# Reading an antibody interface on BTH_I0359

A leucine on a helix of BTH_I0359, a protein from Burkholderia thailandensis, sits where both chains of our antibody Fv meet this target. Every structure and every effect on binding described here is computed, not measured.

Target sequence: MQMIYNSPNYCVVEFPPQDGHHAMNSGGYEIVDKNAQREIFIDGELAARFREHVKQLIQAEPSLDEVDEFLGQFDSLMTQPVVLH

Starting antibody: VH: EVQLVQSGAEVKKPGESLKISCKGSGYDFTKAMMAWVRQMPGKGLEWMGMILPLILLIRYSPSFQGQVTISADKSITTAYLQWSSLKASDTAMYYCARIRNGTDELELYWGQGTLVTVSS VL: DIVMTQTPLSSPVTLGQPASISCRSSQSLLKNDGSSLLSWLQQRPGQPPRLLIYKASNRASGVPDRFSGSGAGTDFTLKISRVEAEDVGVYYCMQTRSSPLTFGGGTKVEIK

The predicted pose of the binder on its target:
Amino acid sequence: MQMIYNSPNYCVVEFPPQDGHHAMNSGGYEIVDKNAQREIFIDGELAARFREHVKQLIQAEPSLDEVDEFLGQFDSLMTQPVVLH
Amino acid sequence: EVQLVQSGAEVKKPGESLKISCKGSGYDFTKAMMAWVRQMPGKGLEWMGMILPLILLIRYSPSFQGQVTISADKSITTAYLQWSSLKASDTAMYYCARIRNGTDELELYWGQGTLVTVSS
Amino acid sequence: DIVMTQTPLSSPVTLGQPASISCRSSQSLLKNDGSSLLSWLQQRPGQPPRLLIYKASNRASGVPDRFSGSGAGTDFTLKISRVEAEDVGVYYCMQTRSSPLTFGGGTKVEIK
């Protein structure tokens, strides 16, 4: 896994596909809202669509605020991480 | 001037299918969540689920998972709520809502509602 | 799921008198910046809901200053300092801290 974005407000961790194309863990992305302590994990076709939009965003040479605005679209879908108390 | 315009009231019989719509305008449809909310007669509000049109990511509230289908068509900036087989208990007002958690404020806009009546 | 509990269920109020509505969440709604992801909605009879308050205490655009929100974490209050006839309706608290989003059961405000 690799952190591919880190700002004061958000981070994104990329999880590459595991060896063996039959694994249900096909890789994905974890998007973290640091200030609200919440996250969402996306995989499968959703991860592919997310990756495509990230590539388009990067080509425009965005500011940190622009990347944070893009990631903010996911806020209402996020849950608090499961923590053992 | 964000506007959400919903399809008109429906009167249906049990077992019939139904697809109601919510057309958004005045904003970039792909950049905000669209949610569906049920209000049964005389009852409170219930989130049914949401769609992020950008990647067509859909989340259902557990109570509604498998009961309805949420979808969107980005080309006409429209979200949908669909039943394959209506029940009398589906009689309710249905709202769409555009929700975006901004850095400084909450953006929350509501459609006018679609009354669905299911009776034999 | 975060459970939102509102009290009272009904609040009959004499015109011009204050009203107070309580909302309690089963989990903290707090962010690191000290704000809480709690909103208040108003639903007038026959109308869709309307946002009144966000982040526990911030009035949405166009909301009169007789509406105020307070509280943090798990305990929140909406106050109407002087109830007017147009304030009749049902008020809901709503959390946007964690999916699935959830509402309180509602409090009906009416003129007695």

Numbering runs sequentially along each chain, without an antibody numbering scheme. Each round is compared with the parent sequence, the best design so far.

## The helical face and its edges

Round 1. Heavy-chain Met33 rests on target Leu77, and heavy-chain Leu52 on target Gln73 and Phe74. By your estimate, do leucine in place of Met33 and threonine in place of Leu52 strengthen, weaken or preserve binding?

Prediction: They strengthen it, and both enter the parent sequence. The leucine spans target Ser76 and Leu77, the threonine keeps Phe74, and heavy-chain Ile55 trades target Leu46 for Ile42 and Phe50. The hydrophobic surfaces may fit better, though neither substitution can be credited alone.

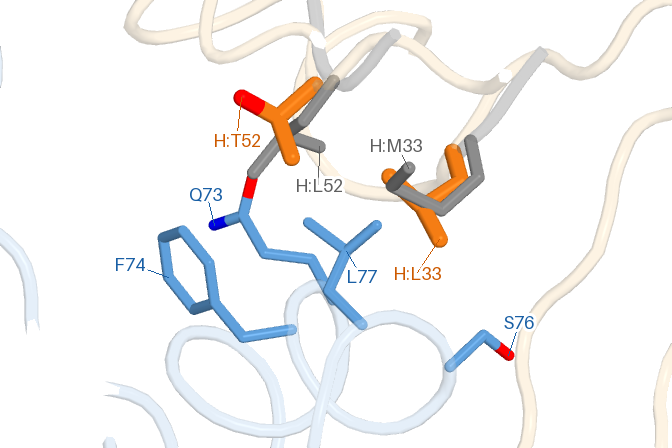
Heavy-chain leucine in place of Met33 and threonine in place of Leu52, with old side chains gray, new ones orange, and target Gln73, Phe74, Ser76 and Leu77 blue. These views use one predicted model apiece and draw its polar contacts as dashes; only those that persist from model to model count as bonds in the text.

Round 2. Light-chain Leu101 only grazes target Ser76. Is threonine in place of Leu101 a gain or a loss for binding?

Prediction: Seemingly a large loss. Threonine makes no lasting target contact, but so small a change hardly explains the result. The leucine may support the surrounding loops.

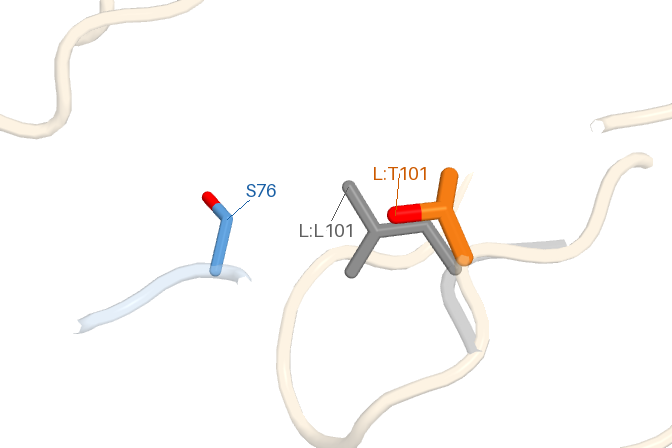
Threonine in place of light-chain Leu101, with target Ser76.

Round 3. Light-chain Ser98 brushes target Met78, Thr79 and Gln80. How would you rate leucine in place of Ser98: helps, hurts or neutral?

Prediction: Helps, and it is carried forward. Leucine lies against target Thr79 and Gln80, probably covering loop surface that serine is too short to reach well.

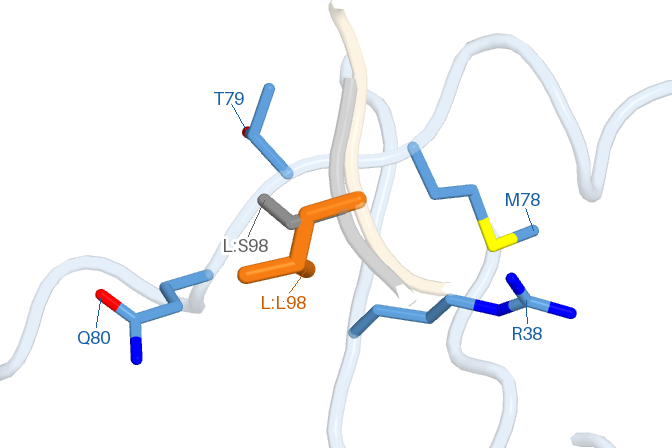
Leucine in place of light-chain Ser98, with target Arg38, Met78, Thr79 and Gln80.

Round 4. Heavy-chain Leu54 contacts target His53 and Phe70, while light-chain Asn32 hydrogen-bonds to target Lys34, Asn35 and Gln37. Would proline in place of Leu54, with leucine in place of Asn32, be an upgrade?

Prediction: No, a downgrade. Proline keeps both contacts and adds target Gln73. Leucine retains backbone bonding to target Asn35 but loses the bonds to Lys34 and Gln37. Either those losses or proline's rigidity could be responsible.

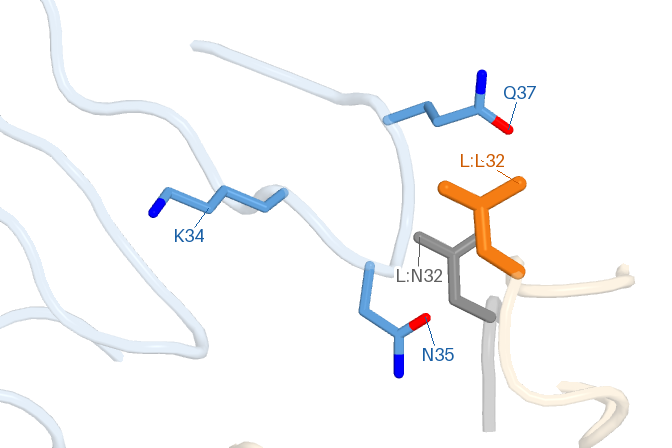
Leucine in place of light-chain Asn32, with target Lys34, Asn35 and Gln37.

Round 5. Heavy-chain Thr30 scarcely reaches target Gln73. Does serine in place of Thr30 strengthen or weaken the complex?

Prediction: Weakens it. Serine's contact is equally faint, so the cause may be indirect: heavy-chain Met50 and Thr52 lose their packing against target Leu77 and Phe74, respectively.

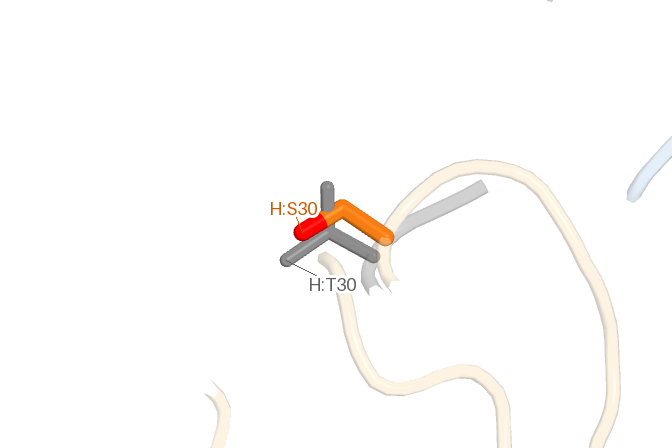
Serine in place of heavy-chain Thr30, with no target residue close enough to draw.

Round 6. Heavy-chain Leu33 covers target Ser76 and Leu77, and heavy-chain Asn101 meets target Asp75. Do threonine in place of Leu33 and tyrosine in place of Asn101 strengthen, weaken or preserve binding?

Prediction: They weaken it, by this estimate. Threonine exchanges packing for a hydrogen bond to the backbone of target Gln73, and tyrosine hardly reaches Asp75. Lost packing at either position may be the cost.

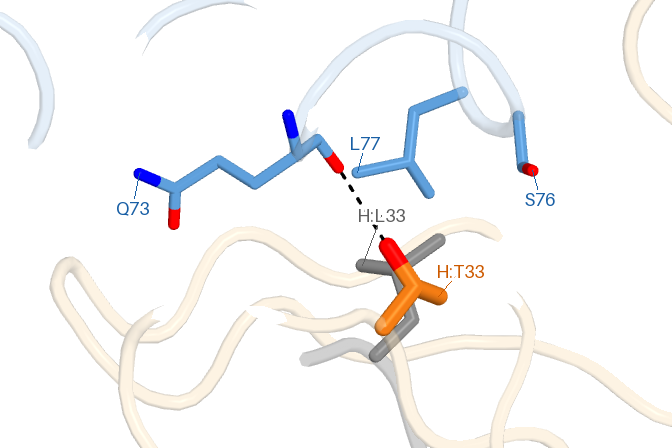
Threonine in place of heavy-chain Leu33, with target Gln73, Ser76 and Leu77.

## The target loops facing the light chain

Round 7. Light-chain Lys31 leans on target Asn35 and Ala36. Is valine in place of Lys31 a gain or a loss, in your view?

Prediction: Seemingly a slight gain, and it joins the parent sequence. Valine keeps both contacts, while light-chain Asn32 and Asp33 gain backbone hydrogen bonds to target Asn35. A short, branched side chain may steady this antibody loop.

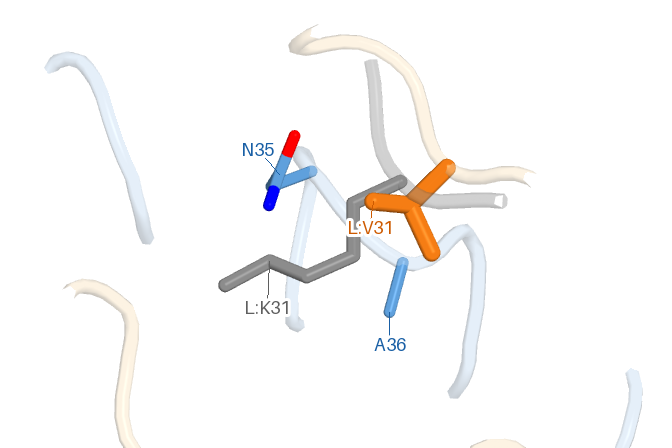
Valine in place of light-chain Lys31, with target Asn35 and Ala36.

Round 8. Heavy-chain Ile99 skims target Ser76, while light-chain Ser99 touches target Leu77 and pairs backbones with Met78. How would you rate glutamine in place of Ile99 together with histidine in place of Ser99?

Prediction: The pair hurts. Glutamine hydrogen-bonds to target Ser76, and histidine adds target Thr79 to serine's contacts. These additions do not explain the decline, though burying a polar group where isoleucine sat may cost more than its bond repays.

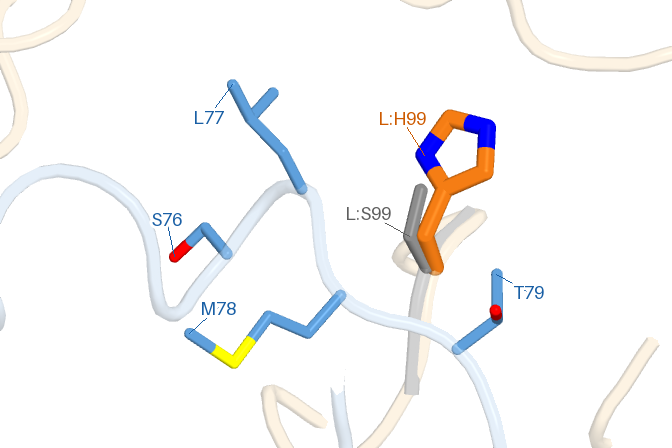
Histidine in place of light-chain Ser99, with target Ser76, Leu77, Met78 and Thr79.

Round 9. Light-chain Asp33 nestles against target Asn35, hydrogen-bonding through both backbone and side chain. Would histidine in place of Asp33 be an upgrade?

Prediction: No, a downgrade. Both bonds disappear, leaving a marginal contact, and light-chain Val31 also loses target Asn35. The compact carboxylate probably suits that amide better than a ring does.

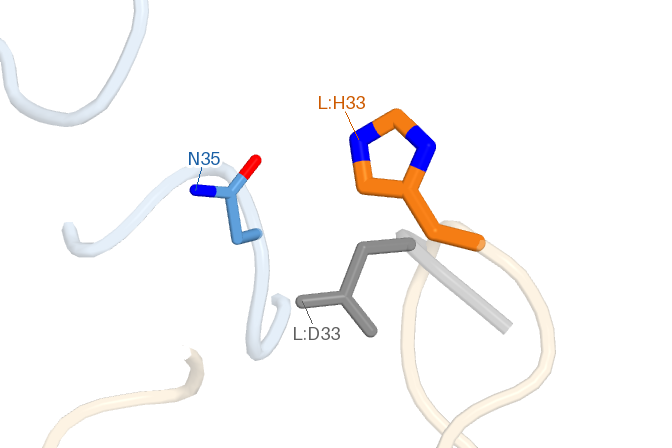
Histidine in place of light-chain Asp33, with target Asn35.

## Around target Phe74 and Arg38

Round 10. Heavy-chain Thr52 touches target Phe74. Does phenylalanine in place of Thr52 strengthen or weaken the complex?

Prediction: Does neither, so the parent sequence stands. The ring reaches target Gln73 as well as Phe74, but heavy-chain Ile55 and Leu57 lose target Ile42 and Ile40. Gains and losses may cancel.

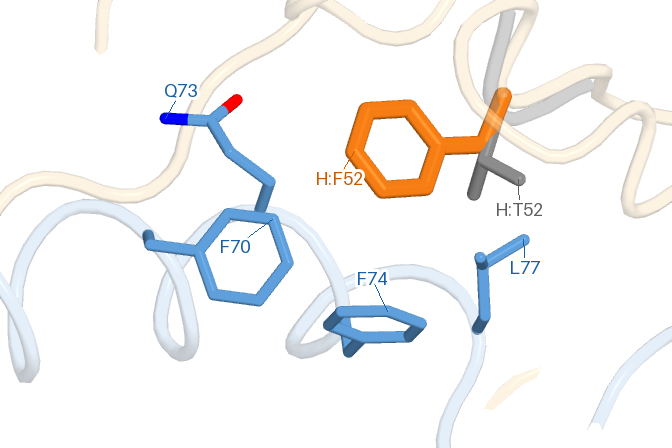
Phenylalanine in place of heavy-chain Thr52, with target Phe70, Gln73, Phe74 and Leu77.

Round 11. Light-chain Asn32 hydrogen-bonds to target Lys34, Asn35 and Gln37. Does histidine in place of Asn32 strengthen, weaken or preserve binding?

Prediction: Preserves it, by this estimate, and is not adopted. Histidine keeps the backbone bonds to target Asn35 but gives up Lys34 and Gln37. Those side-chain bonds therefore look dispensable, which casts some suspicion on the proline in round 4.

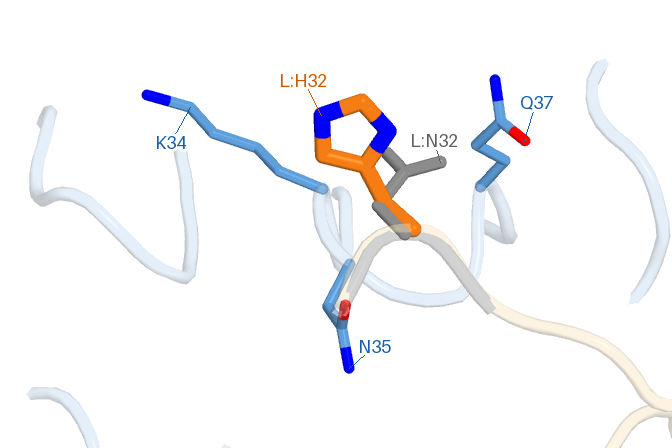
Histidine in place of light-chain Asn32, with target Lys34, Asn35 and Gln37.

Round 12. Heavy-chain Leu33 rests on target Ser76 and Leu77, and light-chain Arg97 hydrogen-bonds to target Ala36 and Arg38. Is asparagine in place of Leu33, with leucine in place of Arg97, a gain or a loss?

Prediction: Seemingly a wash, and neither is kept. Asparagine bonds to the backbone of target Gln73, while leucine retains only the backbone bond to Arg38. Threonine makes the same exchange as this asparagine in round 6, so the tyrosine may be the greater problem there.

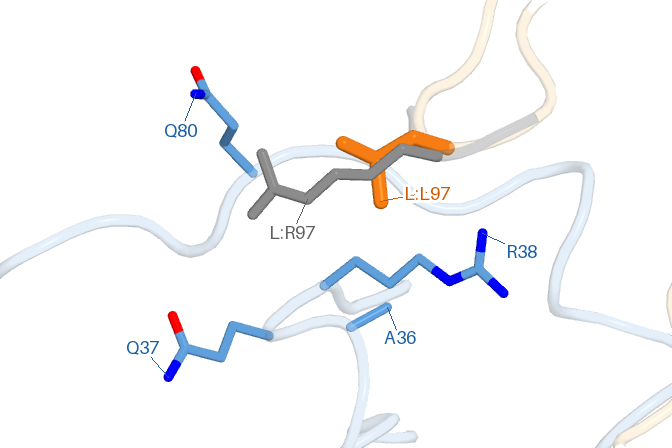
Leucine in place of light-chain Arg97, with target Ala36, Gln37, Arg38 and Gln80.

Round 13. Heavy-chain Thr52 meets target Phe74, and light-chain Arg97 bonds to target Ala36 and Arg38. How would you rate histidine in place of Thr52 with threonine in place of Arg97?

Prediction: Neutral, leaving the parent sequence unchanged. Histidine touches target Phe74 and hydrogen-bonds to Gln73. Threonine keeps the bond to target Arg38, presumably because that bond needs only the antibody's backbone.

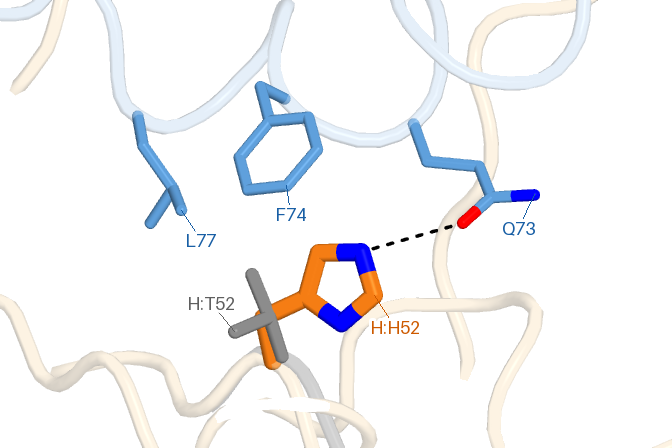
Histidine in place of heavy-chain Thr52, with target Gln73, Phe74 and Leu77.

Round 14. Heavy-chain Thr52 contacts target Phe74, and the backbone of light-chain Thr96 bonds to target Arg38. Would phenylalanine in place of Thr52, with aspartate in place of Thr96, be an upgrade?

Prediction: No, more of a wash. Phenylalanine spans target Gln73, Phe74 and Leu77, and aspartate adds a bond to Ser76. Losses elsewhere, including light-chain Leu98's contact with target Thr79, may offset these gains.

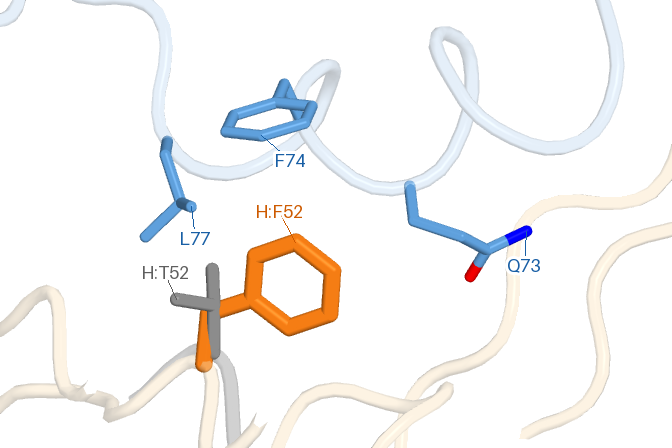
Phenylalanine in place of heavy-chain Thr52, with target Gln73, Phe74 and Leu77.

## The whole interface

The best design comes from round 7 and carries heavy-chain Leu33 and Thr52 with light-chain Val31 and Leu98. It is predicted to bind far better than the start, with a confidently modelled interface.

Final antibody: VH: EVQLVQSGAEVKKPGESLKISCKGSGYDFTKALMAWVRQMPGKGLEWMGMITPLILLIRYSPSFQGQVTISADKSITTAYLQWSSLKASDTAMYYCARIRNGTDELELYWGQGTLVTVSS VL: DIVMTQTPLSSPVTLGQPASISCRSSQSLLVNDGSSLLSWLQQRPGQPPRLLIYKASNRASGVPDRFSGSGAGTDFTLKISRVEAEDVGVYYCMQTRLSPLTFGGGTKVEIK

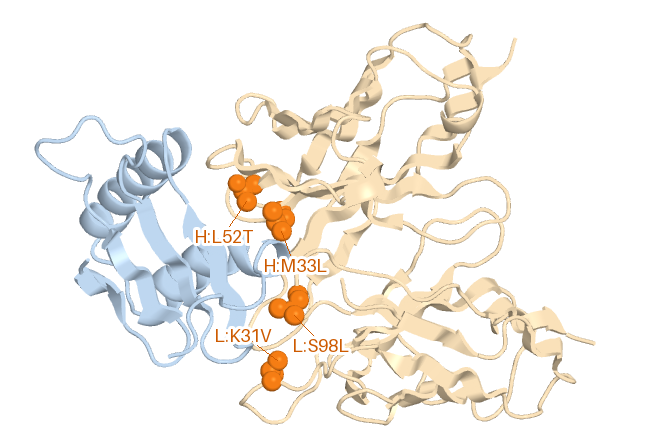
The whole final complex, with the target pale blue, the antibody pale orange, and side chains that differ from the start as orange spheres.

On the target's helical face, the predictions favor largely hydrophobic cover: heavy-chain Leu33 and Met50 on target Leu77, and heavy-chain Leu54, Ile55 and Leu57 across target Leu46, Phe50, Phe70 and Phe74. Threonine suffices at heavy-chain position 52, where rings bring no clear advantage.

Along the target's loops, they favor compact valine at light-chain position 31, aspartate at 33 and leucine at 98. Light-chain positions 32, 96, 97 and 99 supply backbone bonds to target Asn35, Arg38 and Met78, and the first three appear to tolerate some side-chain change.

The predictions argue against trimming light-chain Leu101 to threonine or heavy-chain Thr30 to serine, however faint their contacts. Heavy-chain proline at 54, glutamine at 99 and tyrosine at 101, and light-chain histidine at 99, also merit caution, although each appears only in a pair. Extra contacts alone do not ensure better predicted binding.